# Computed mutations in a minibinder for a uracil-DNA glycosylase-like protein

The target is a uracil-DNA glycosylase-like domain-containing protein from Gammaproteobacteria, and the binder is a minibinder of 68 residues.

Target sequence: MDTLPDYLSEGLYFISIGLNPSVPSVTAGYYFANPRNRFWKALNGSRLINETLEPGAAAMQDLFKKYRIGFTDLVKRPTRMGKQLRVADYRAGAPVLKEKLLSYQPNIAWFHGRDTYRHYLKFAEDMEITIPWGAQKYLIGKSRVFVTPNPSPANAQYSLDDLIKYYDAMVSYRIRELFGLGMG

Starting binder sequence: MTFEEKFALAKQYFDFNLHGAQVHAHNLEYGDGGKRAQYRRLFEGYASDAIALFEHLLNLVPEELERQ

The two are predicted to dock like this:
């Protein structure tokens, strides 16, 4: 099964890091394309962008080029449900993701879900820690790390409004880190 | 970076966030009443960051300028 391409370059403000591609997204050819996924609604309601983007390949190009938001996944193997991933998937994917992050060094490595970041830490850094939402203690190279709730419909615990608040907090975090300012 | 570069970069971010705050202040007054909570959230976010950036710009101003 084919997978979604990475959107990676130098100079990115954020790299969005999902757990793995969903089958609907691979079929549609763009990230978070499952109609029940809240990513696009949360993005359009947040300060990450200053317009409303229609989900699709054209919007991916705008996010990458205009808004400097890259996209990849911890595991590139698509599944219908995240619970179909196995330890071997994480063990194979996490070191590759670390290499990508060290090569491109975004301002913010943006993980969707604490589980995504936990698997990265375990298999790429050999670390196990309690993971708060938001800004993280450890860097990946020069990149800061920010963790927001997974927008997947499987994550019913967090509302669309919750997601928007975390995305906005991430925007402010990046700006204030850029200039050495506190969050006040 | 030089002072001029630091100031220009911070001013660019300040200008952007000030504009965002102004747009949503307008929307709070004249916009769709059903979206008031959204407009308030956006206004507060842009305004908070604009204020922090403005304070940063003031801290970049040389001391001798204040003696004039």
């Amino acid at each position: 099964m084919d997978t979604l391409p990475d959107y990676l370059s130098e100079g990115l403000y954020f790299i969005s890091i999902g757990l793995n591609p969903s089958v609907p997204s691979v079929t549609a050819g763009y990230y978070f394309a499952n109609p029940r996924n809240r990513f696009w609604k949360a993005l359009n309601g947040s300060r990450l962008i200053n317009e409303t983007l229609e989900p699709g390949a054209a919007a991916m190009q705008d996010l990458f080029k205009k808004y400097r938001i890259g996209f990849t996944d911890l595991v590139k193997r698509p599944t219908r449900m995240g619970k179909q991933l196995r330890v071997a998937d994480y063990r194979a994917g996490a070191p590759v993701l670390k290499e990508k992050l060290l090569s491109y060094q975004p301002n913010i490595a943006w993980f969707h879900g604490r589980d995504t970041y936990r698997h990265y830490l375990k298999f790429a850094e050999d670390m196990e820690i309690t993971i708060p939402w938001g800004a993280q203690k450890y860097l990946i190279g020069k990149s800061r790390v920010f963790v927001t709730p997974n927008p997947s419909p499987a994550n019913a615990q967090y509302s669309l409004d919750d997601l928007i608040k975390y995305y906005d907090a991430m925007v402010s975090y990046r700006i204030r880190e850029l200039f050495g300012l506190g969050m006040g | 970076m030089t002072f001029e570069e630091k100031f220009a970069l911070a001013k660019q971010y300040f200008d952007f966030n000030l504009h965002g705050a102004q747009v949503h202040a307008h929307n709070l007054e004249y916009g769709d009443g059903g979206k008031r909570a959204q407009y308030r959230r956006l206004f507060e976010g842009y305004a908070s960051d604009a204020i922090a950036l403005f304070e940063h710009l003031l801290n970049l101003v040389p001391e001798e300028l204040e003696r004039q």

Every structure and every statement about binding here comes from computation, not from an experiment.

## Step 1: A10Y

The first step makes the mutation A10Y in helix 1 of the binder. It is predicted to diminish binding strongly, so the starting sequence stays the working design. Ala10 lies against the target's Phe179, a small side chain beside a large aromatic one. With Tyr10 the model no longer places the binder reliably, and no contact can be read for the new residue. A likely reason is size: tyrosine is far bulkier than alanine and may not fit in this spot.

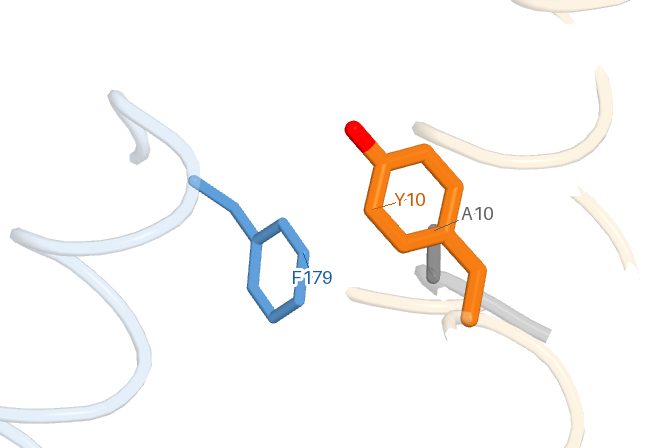
A10Y with the target's Phe179; the old side chain is gray, the new one orange and the target blue. Throughout, dashed lines are the polar contacts of just the one model drawn; the text follows the consensus of the predictions, so the two can differ.

## Step 2: R41K

R41K, in helix 2, ranks far worse than the starting sequence, which is kept. Arg41 forms a salt bridge with the target's Asp161 and also rests against the target's Ile164. Lysine carries the same positive charge, yet the predicted placement of the binder becomes unreliable. Charge alone therefore does not seem to satisfy this position; the larger, flatter head group of arginine probably matters too.

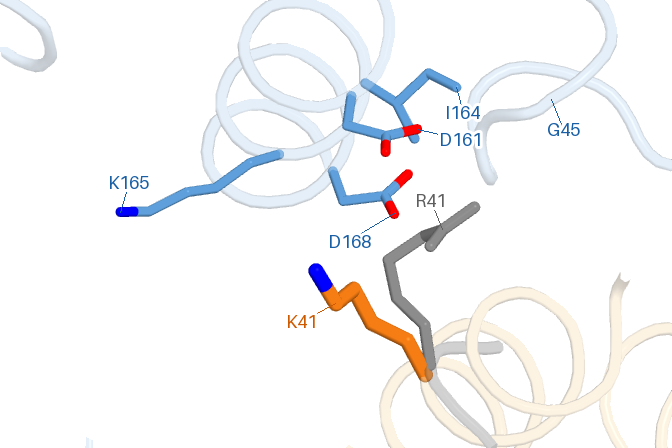
R41K with the target's Gly45, Asp161, Ile164, Lys165 and Asp168.

## Step 3: H56D

With H56D, near the middle of helix 2, predicted affinity decreases sharply, and the mutation is not carried forward. His56 sits against Phe179 and Leu181 of the target, both hydrophobic. Asp56 leaves the model without a dependable binding arrangement. The probable cause is polarity, since a small, negatively charged side chain gains little from a greasy surface and pays to lose its water.

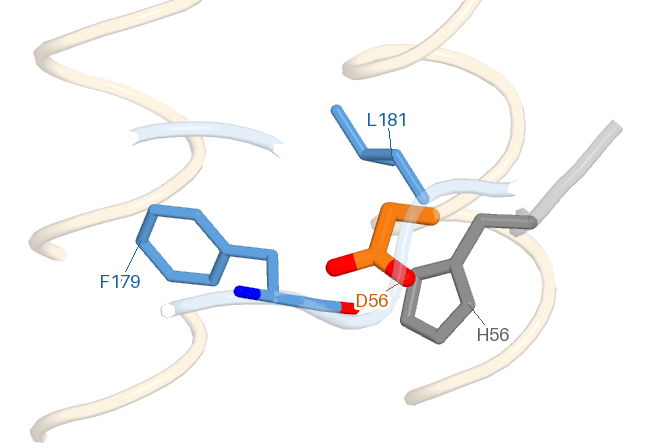
H56D with the target's Phe179 and Leu181.

## Step 4: S48K

S48K, also in helix 2, ranks worse, though the loss is smaller than in the steps above. The working design is still the starting sequence. Ser48 hydrogen-bonds to the target's Arg176 through both its backbone and its side chain. Lys48 loses both bonds and only grazes that arginine. Like charges repel, which may explain why lysine is a poor neighbor for Arg176.

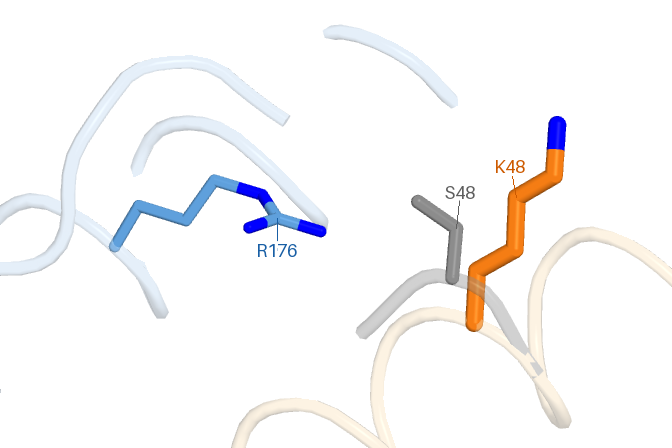
S48K with the target's Arg176.

## Step 5: F16S

F16S, in helix 1, is predicted to boost binding and becomes the working design. Phe16 makes only a marginal contact with the target's Asn50, and Ser16 makes no lasting contact at all. The visible gain is next door, where the binder's Asn17 now hydrogen-bonds to the target's Arg47. One plausible reading is that the bulky, greasy phenylalanine earned little beside a polar residue, and that a smaller side chain leaves its neighbor freer to bond.

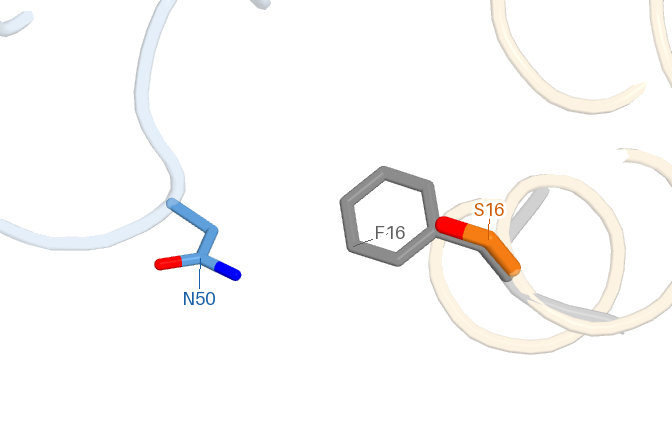
F16S with the target's Asn50.

## Step 6: R41I

This step returns to position 41 with R41I, and predicted affinity falls steeply; the F16S design is retained. Isoleucine could in principle suit the target's Ile164, but it cannot form the salt bridge to Asp161. The model gives no trustworthy pose for it. Since lysine kept the charge and isoleucine kept a hydrophobic surface, and both rank far worse, the position appears to need arginine's combination of the two.

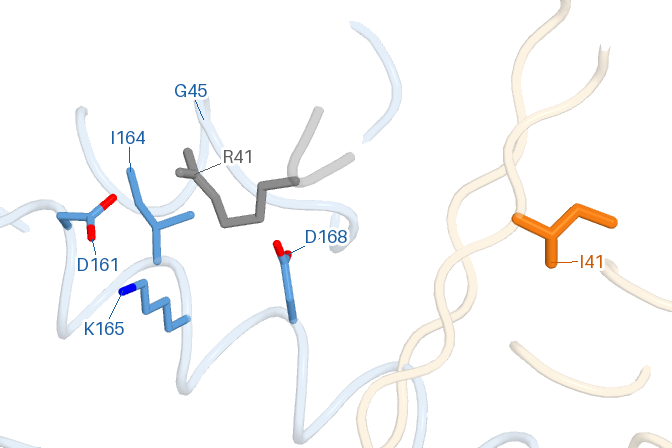
R41I, laid onto the earlier design's pose, with the target's Gly45, Asp161, Ile164, Lys165 and Asp168.

## Step 7: L53R

L53R, in helix 2, ranks far worse, and the working design does not change. Leu53 nestles against Ile175 and Phe179 of the target, a purely hydrophobic pairing. Arg53 brings a long, charged side chain to the same place, and the predicted complex loses its definition. Burying a charge among hydrophobic side chains is costly, which is the likely reason.

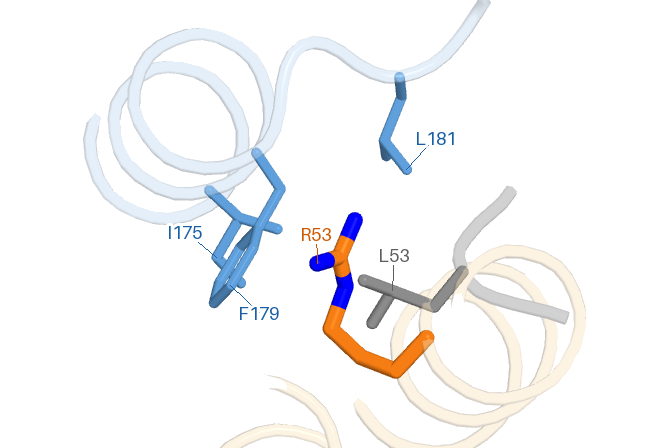
L53R with the target's Ile175, Phe179 and Leu181.

## Step 8: A52R

The next mutation, A52R, sits one position earlier in helix 2. It is predicted to diminish binding and is set aside. Ala52 comes only just within reach of Arg176 and Leu181 on the target. Arg52 reaches further: it lies along Arg176 and its side chain hydrogen-bonds to the backbone of the target's Gly182. These additions come with two positive charges close together, and both of the hydrogen bonds from the binder's Ser48 to Arg176 disappear. Charge repulsion probably outweighs the new contacts, much as it may for lysine at position 48.

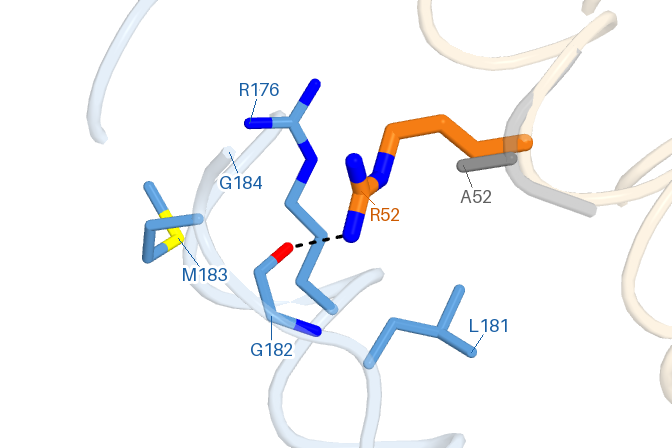
A52R with the target's Arg176, Leu181, Gly182, Met183 and Gly184.

## Step 9: D49E

D49E, in helix 2, ranks worse than the working design, which stays as it is. Asp49 forms salt bridges with Arg47 and Arg176 of the target and both hydrogen-bonds to and touches Ser172. Glu49 keeps all of these and adds a contact with Ile175. The losses are at its neighbors: the bond from Asn17 to Arg47 and both bonds from Ser48 to Arg176. Glutamate has the same charge but is longer, so the extra length may disturb the arrangement around it.

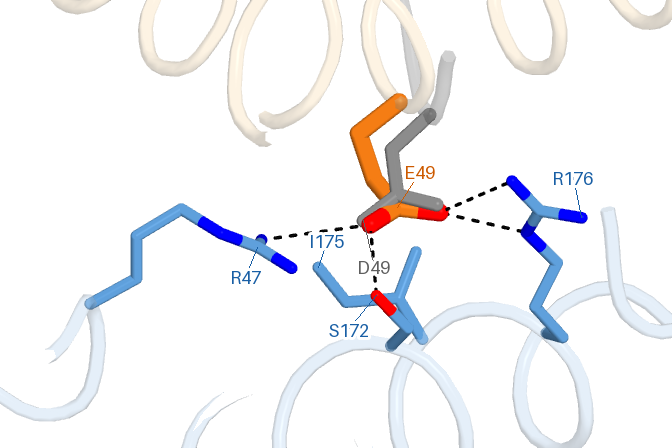
D49E with the target's Arg47, Ser172, Ile175 and Arg176.

## Step 10: L42Q

L42Q, in helix 2, leaves predicted affinity essentially unchanged, and the mutation is not adopted. Leu42 skims Gly45, Ser46 and Arg47 of the target. The side chain of Gln42 hydrogen-bonds to the backbone of Gly45 and to Asp168, as suits a polar amide. At the same time, the binder's Arg41 moves off the target's Ile164 and onto Lys165. The new bonds may be offset by that shift at a sensitive neighbor.

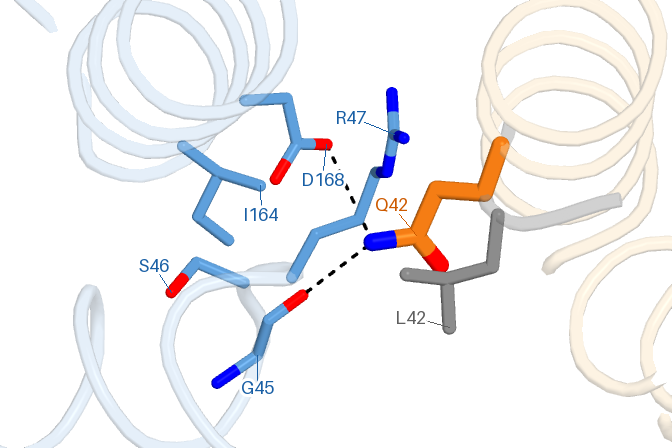
L42Q with the target's Gly45, Ser46, Arg47, Ile164 and Asp168.

## Step 11: Y13W and H56R

Two mutations are made together here, Y13W in helix 1 and H56R in helix 2. The pair ranks far worse, so the working design is unchanged. Tyr13 hydrogen-bonds to the target's Arg174 and lies across Arg174, Ile175, Leu178 and Phe179, while His56 covers Phe179 and Leu181. Neither replacement has a pose that can be trusted. Tryptophan is bulkier and lacks tyrosine's hydroxyl, and arginine sets a charge against hydrophobic residues. Either could be at fault, and this step cannot separate them.

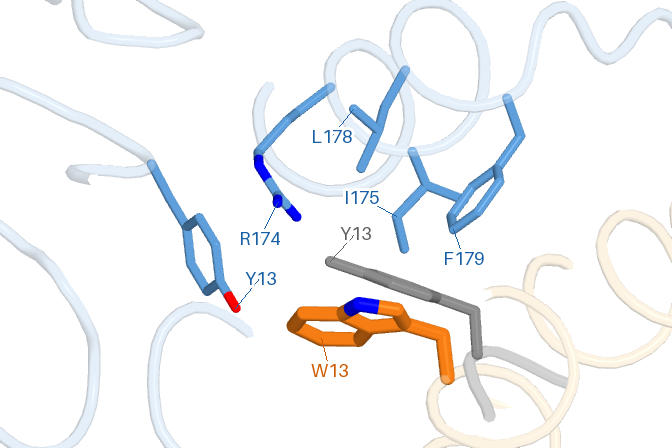
Y13W with the target's Tyr13, Arg174, Ile175, Leu178 and Phe179.

## Step 12: D49K

D49K reverses the charge at position 49. Predicted affinity drops severely, and the mutation is rejected. The aspartate it replaces bridges two target arginines, Arg47 and Arg176, and bonds to Ser172. Lys49 would put a third positive charge beside them, and the model finds no convincing placement. Repulsion is the natural inference, and it fits the milder loss seen with glutamate, which keeps the negative charge.

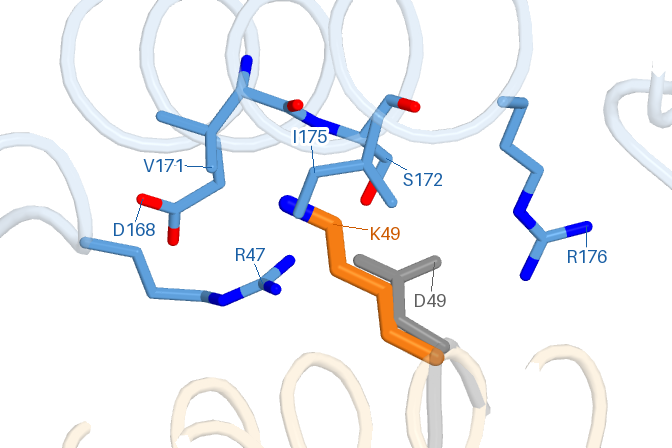
D49K, laid onto the earlier design's pose, with the target's Arg47, Asp168, Val171, Ser172, Ile175 and Arg176.

## Step 13: Q38K and D49E

Q38K joins a repeat of D49E, both in helix 2. Together they rank far worse, and the working design stands. Gln38 has only a fleeting contact with the target's Gly45, whereas Asp49 holds its salt bridges and its bond to Ser172. With both changes the predicted interface is no longer well defined. D49E alone costs less than this, so the pair does more harm than that mutation by itself. Q38K is never tried alone, and the contacts do not show how it contributes.

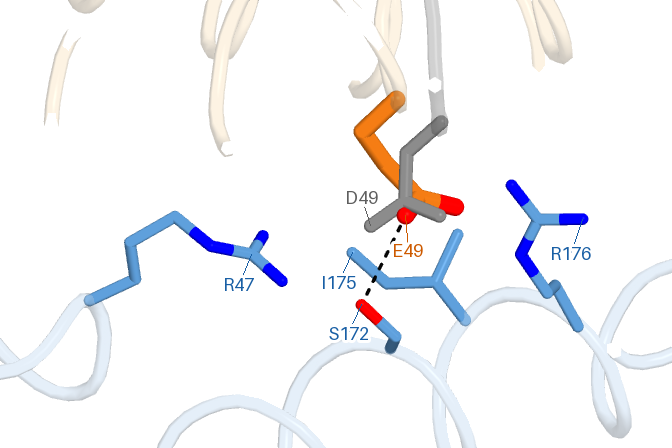
D49E with the target's Arg47, Ser172, Ile175 and Arg176.

## Step 14: G20W

G20W, in helix 1, is predicted to boost binding and is carried forward on top of F16S. Gly20 has no lasting contact with the target. Trp20 lies against the target's Asn50, and the side chain of the binder's Arg41 gains a hydrogen bond to the backbone of Gly45. The simplest explanation is surface: glycine has no side chain to offer, while tryptophan has a large one.

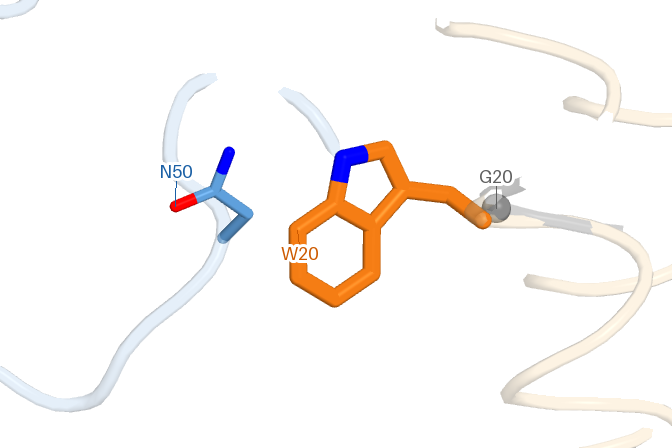
G20W with the target's Asn50.

## Step 15: L9D and W20D

L9D and W20D, both in helix 1, are tested together, and predicted affinity decreases greatly. Trp20 therefore stays in the working design. Asp9 still touches the target's Phe179, as Leu9 does, but Asp20 gives up the contact with Asn50, and Arg41 loses its bond to Gly45. An acid is a poor match for an aromatic ring, and aspartate is much smaller than tryptophan, so both changes could contribute. Their shares cannot be told apart.

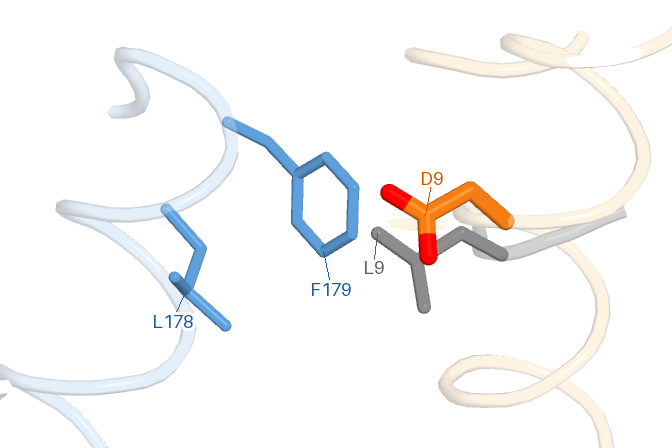
L9D with the target's Leu178 and Phe179.

## Step 16: S16Y and P62A

S16Y in helix 1 is paired with P62A in helix 2. The combination ranks better and becomes the working design. Ser16 has no steady contact, whereas Tyr16 hydrogen-bonds to the target's Asn50. Position 62 is away from the target both before and after. Elsewhere, Ala52 settles against Arg176, and Arg41 again loses its bond to Gly45. Tyrosine offers a hydroxyl that the original phenylalanine lacked, which may suit polar Asn50. Still, P62A could also play a part, and the gain cannot be assigned to either mutation alone.

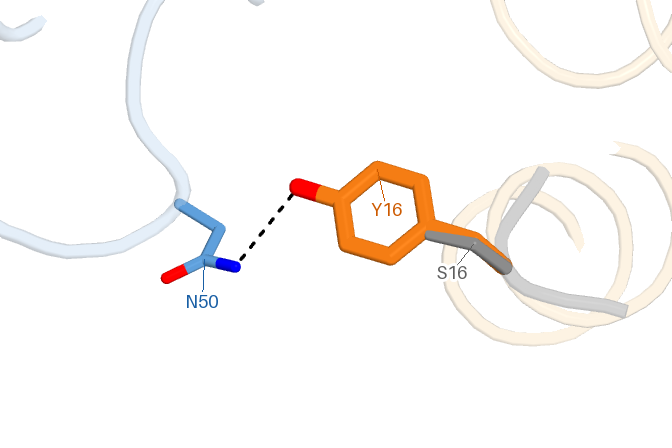
S16Y with the target's Asn50.

## Step 17: E55I

E55I, in helix 2, makes no real difference to predicted affinity, and Glu55 is kept. Neither side chain reaches the target. The backbone hydrogen bond from Ser48 to Arg176 is lost, but the ranking hardly responds. A position facing away from the target would be expected to have little direct effect.

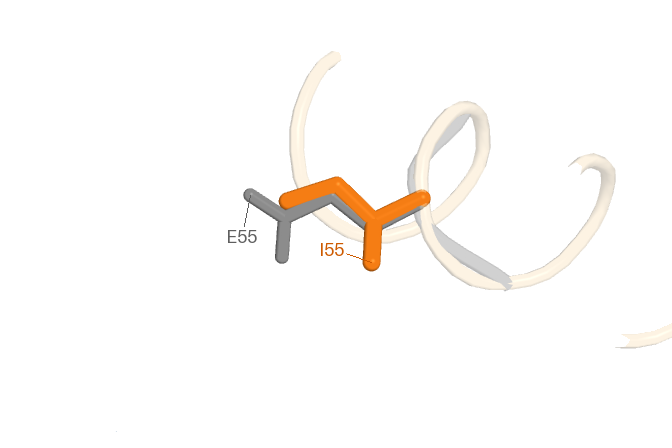
E55I, with no target residue close enough to be drawn.

## The final design

The best design overall is the one from step 16. It differs from the starting sequence by F16Y, G20W and P62A, and it is predicted to bind far better.

Final binder sequence: MTFEEKFALAKQYFDYNLHWAQVHAHNLEYGDGGKRAQYRRLFEGYASDAIALFEHLLNLVAEELERQ

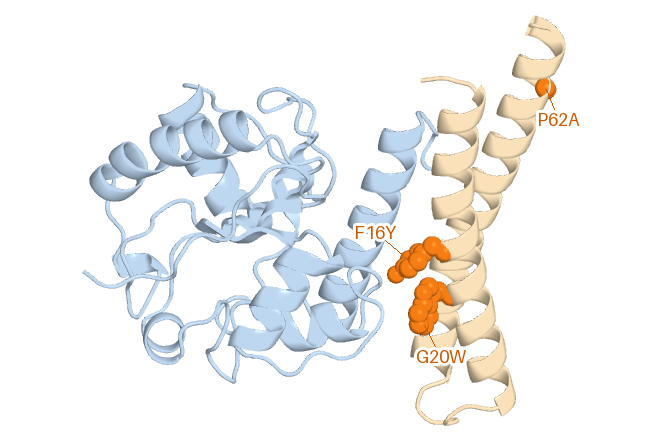
The whole final complex, with the target in pale blue, the binder in pale orange and the side chains that differ from the start as orange spheres.

## What this target wants from a binder

The predictions favor a hydrophobic core around the target's Ile175, Leu178, Phe179 and Leu181. Leu9, Ala10, Tyr13, Leu53 and His56 of the binder cover it. Position 10 is best kept small, and position 53 hydrophobic. Aspartate is disfavored at 56. The warnings against aspartate at 9, tryptophan at 13 and arginine at 56 are weaker, because each was tested only alongside another mutation.

Around the target's Arg47 and Arg176, the predictions favor a short acid at position 49 and a small polar residue at 48. Added positive charge ranks worse at 48, 49 and 52. Position 41 calls for arginine, with neither lysine nor isoleucine an adequate substitute.

Near the target's Asn50, a broad aromatic side chain at position 20 is favored over glycine. At position 16, serine ranks better than phenylalanine, and tyrosine looks better still, although that last gain arrives together with P62A.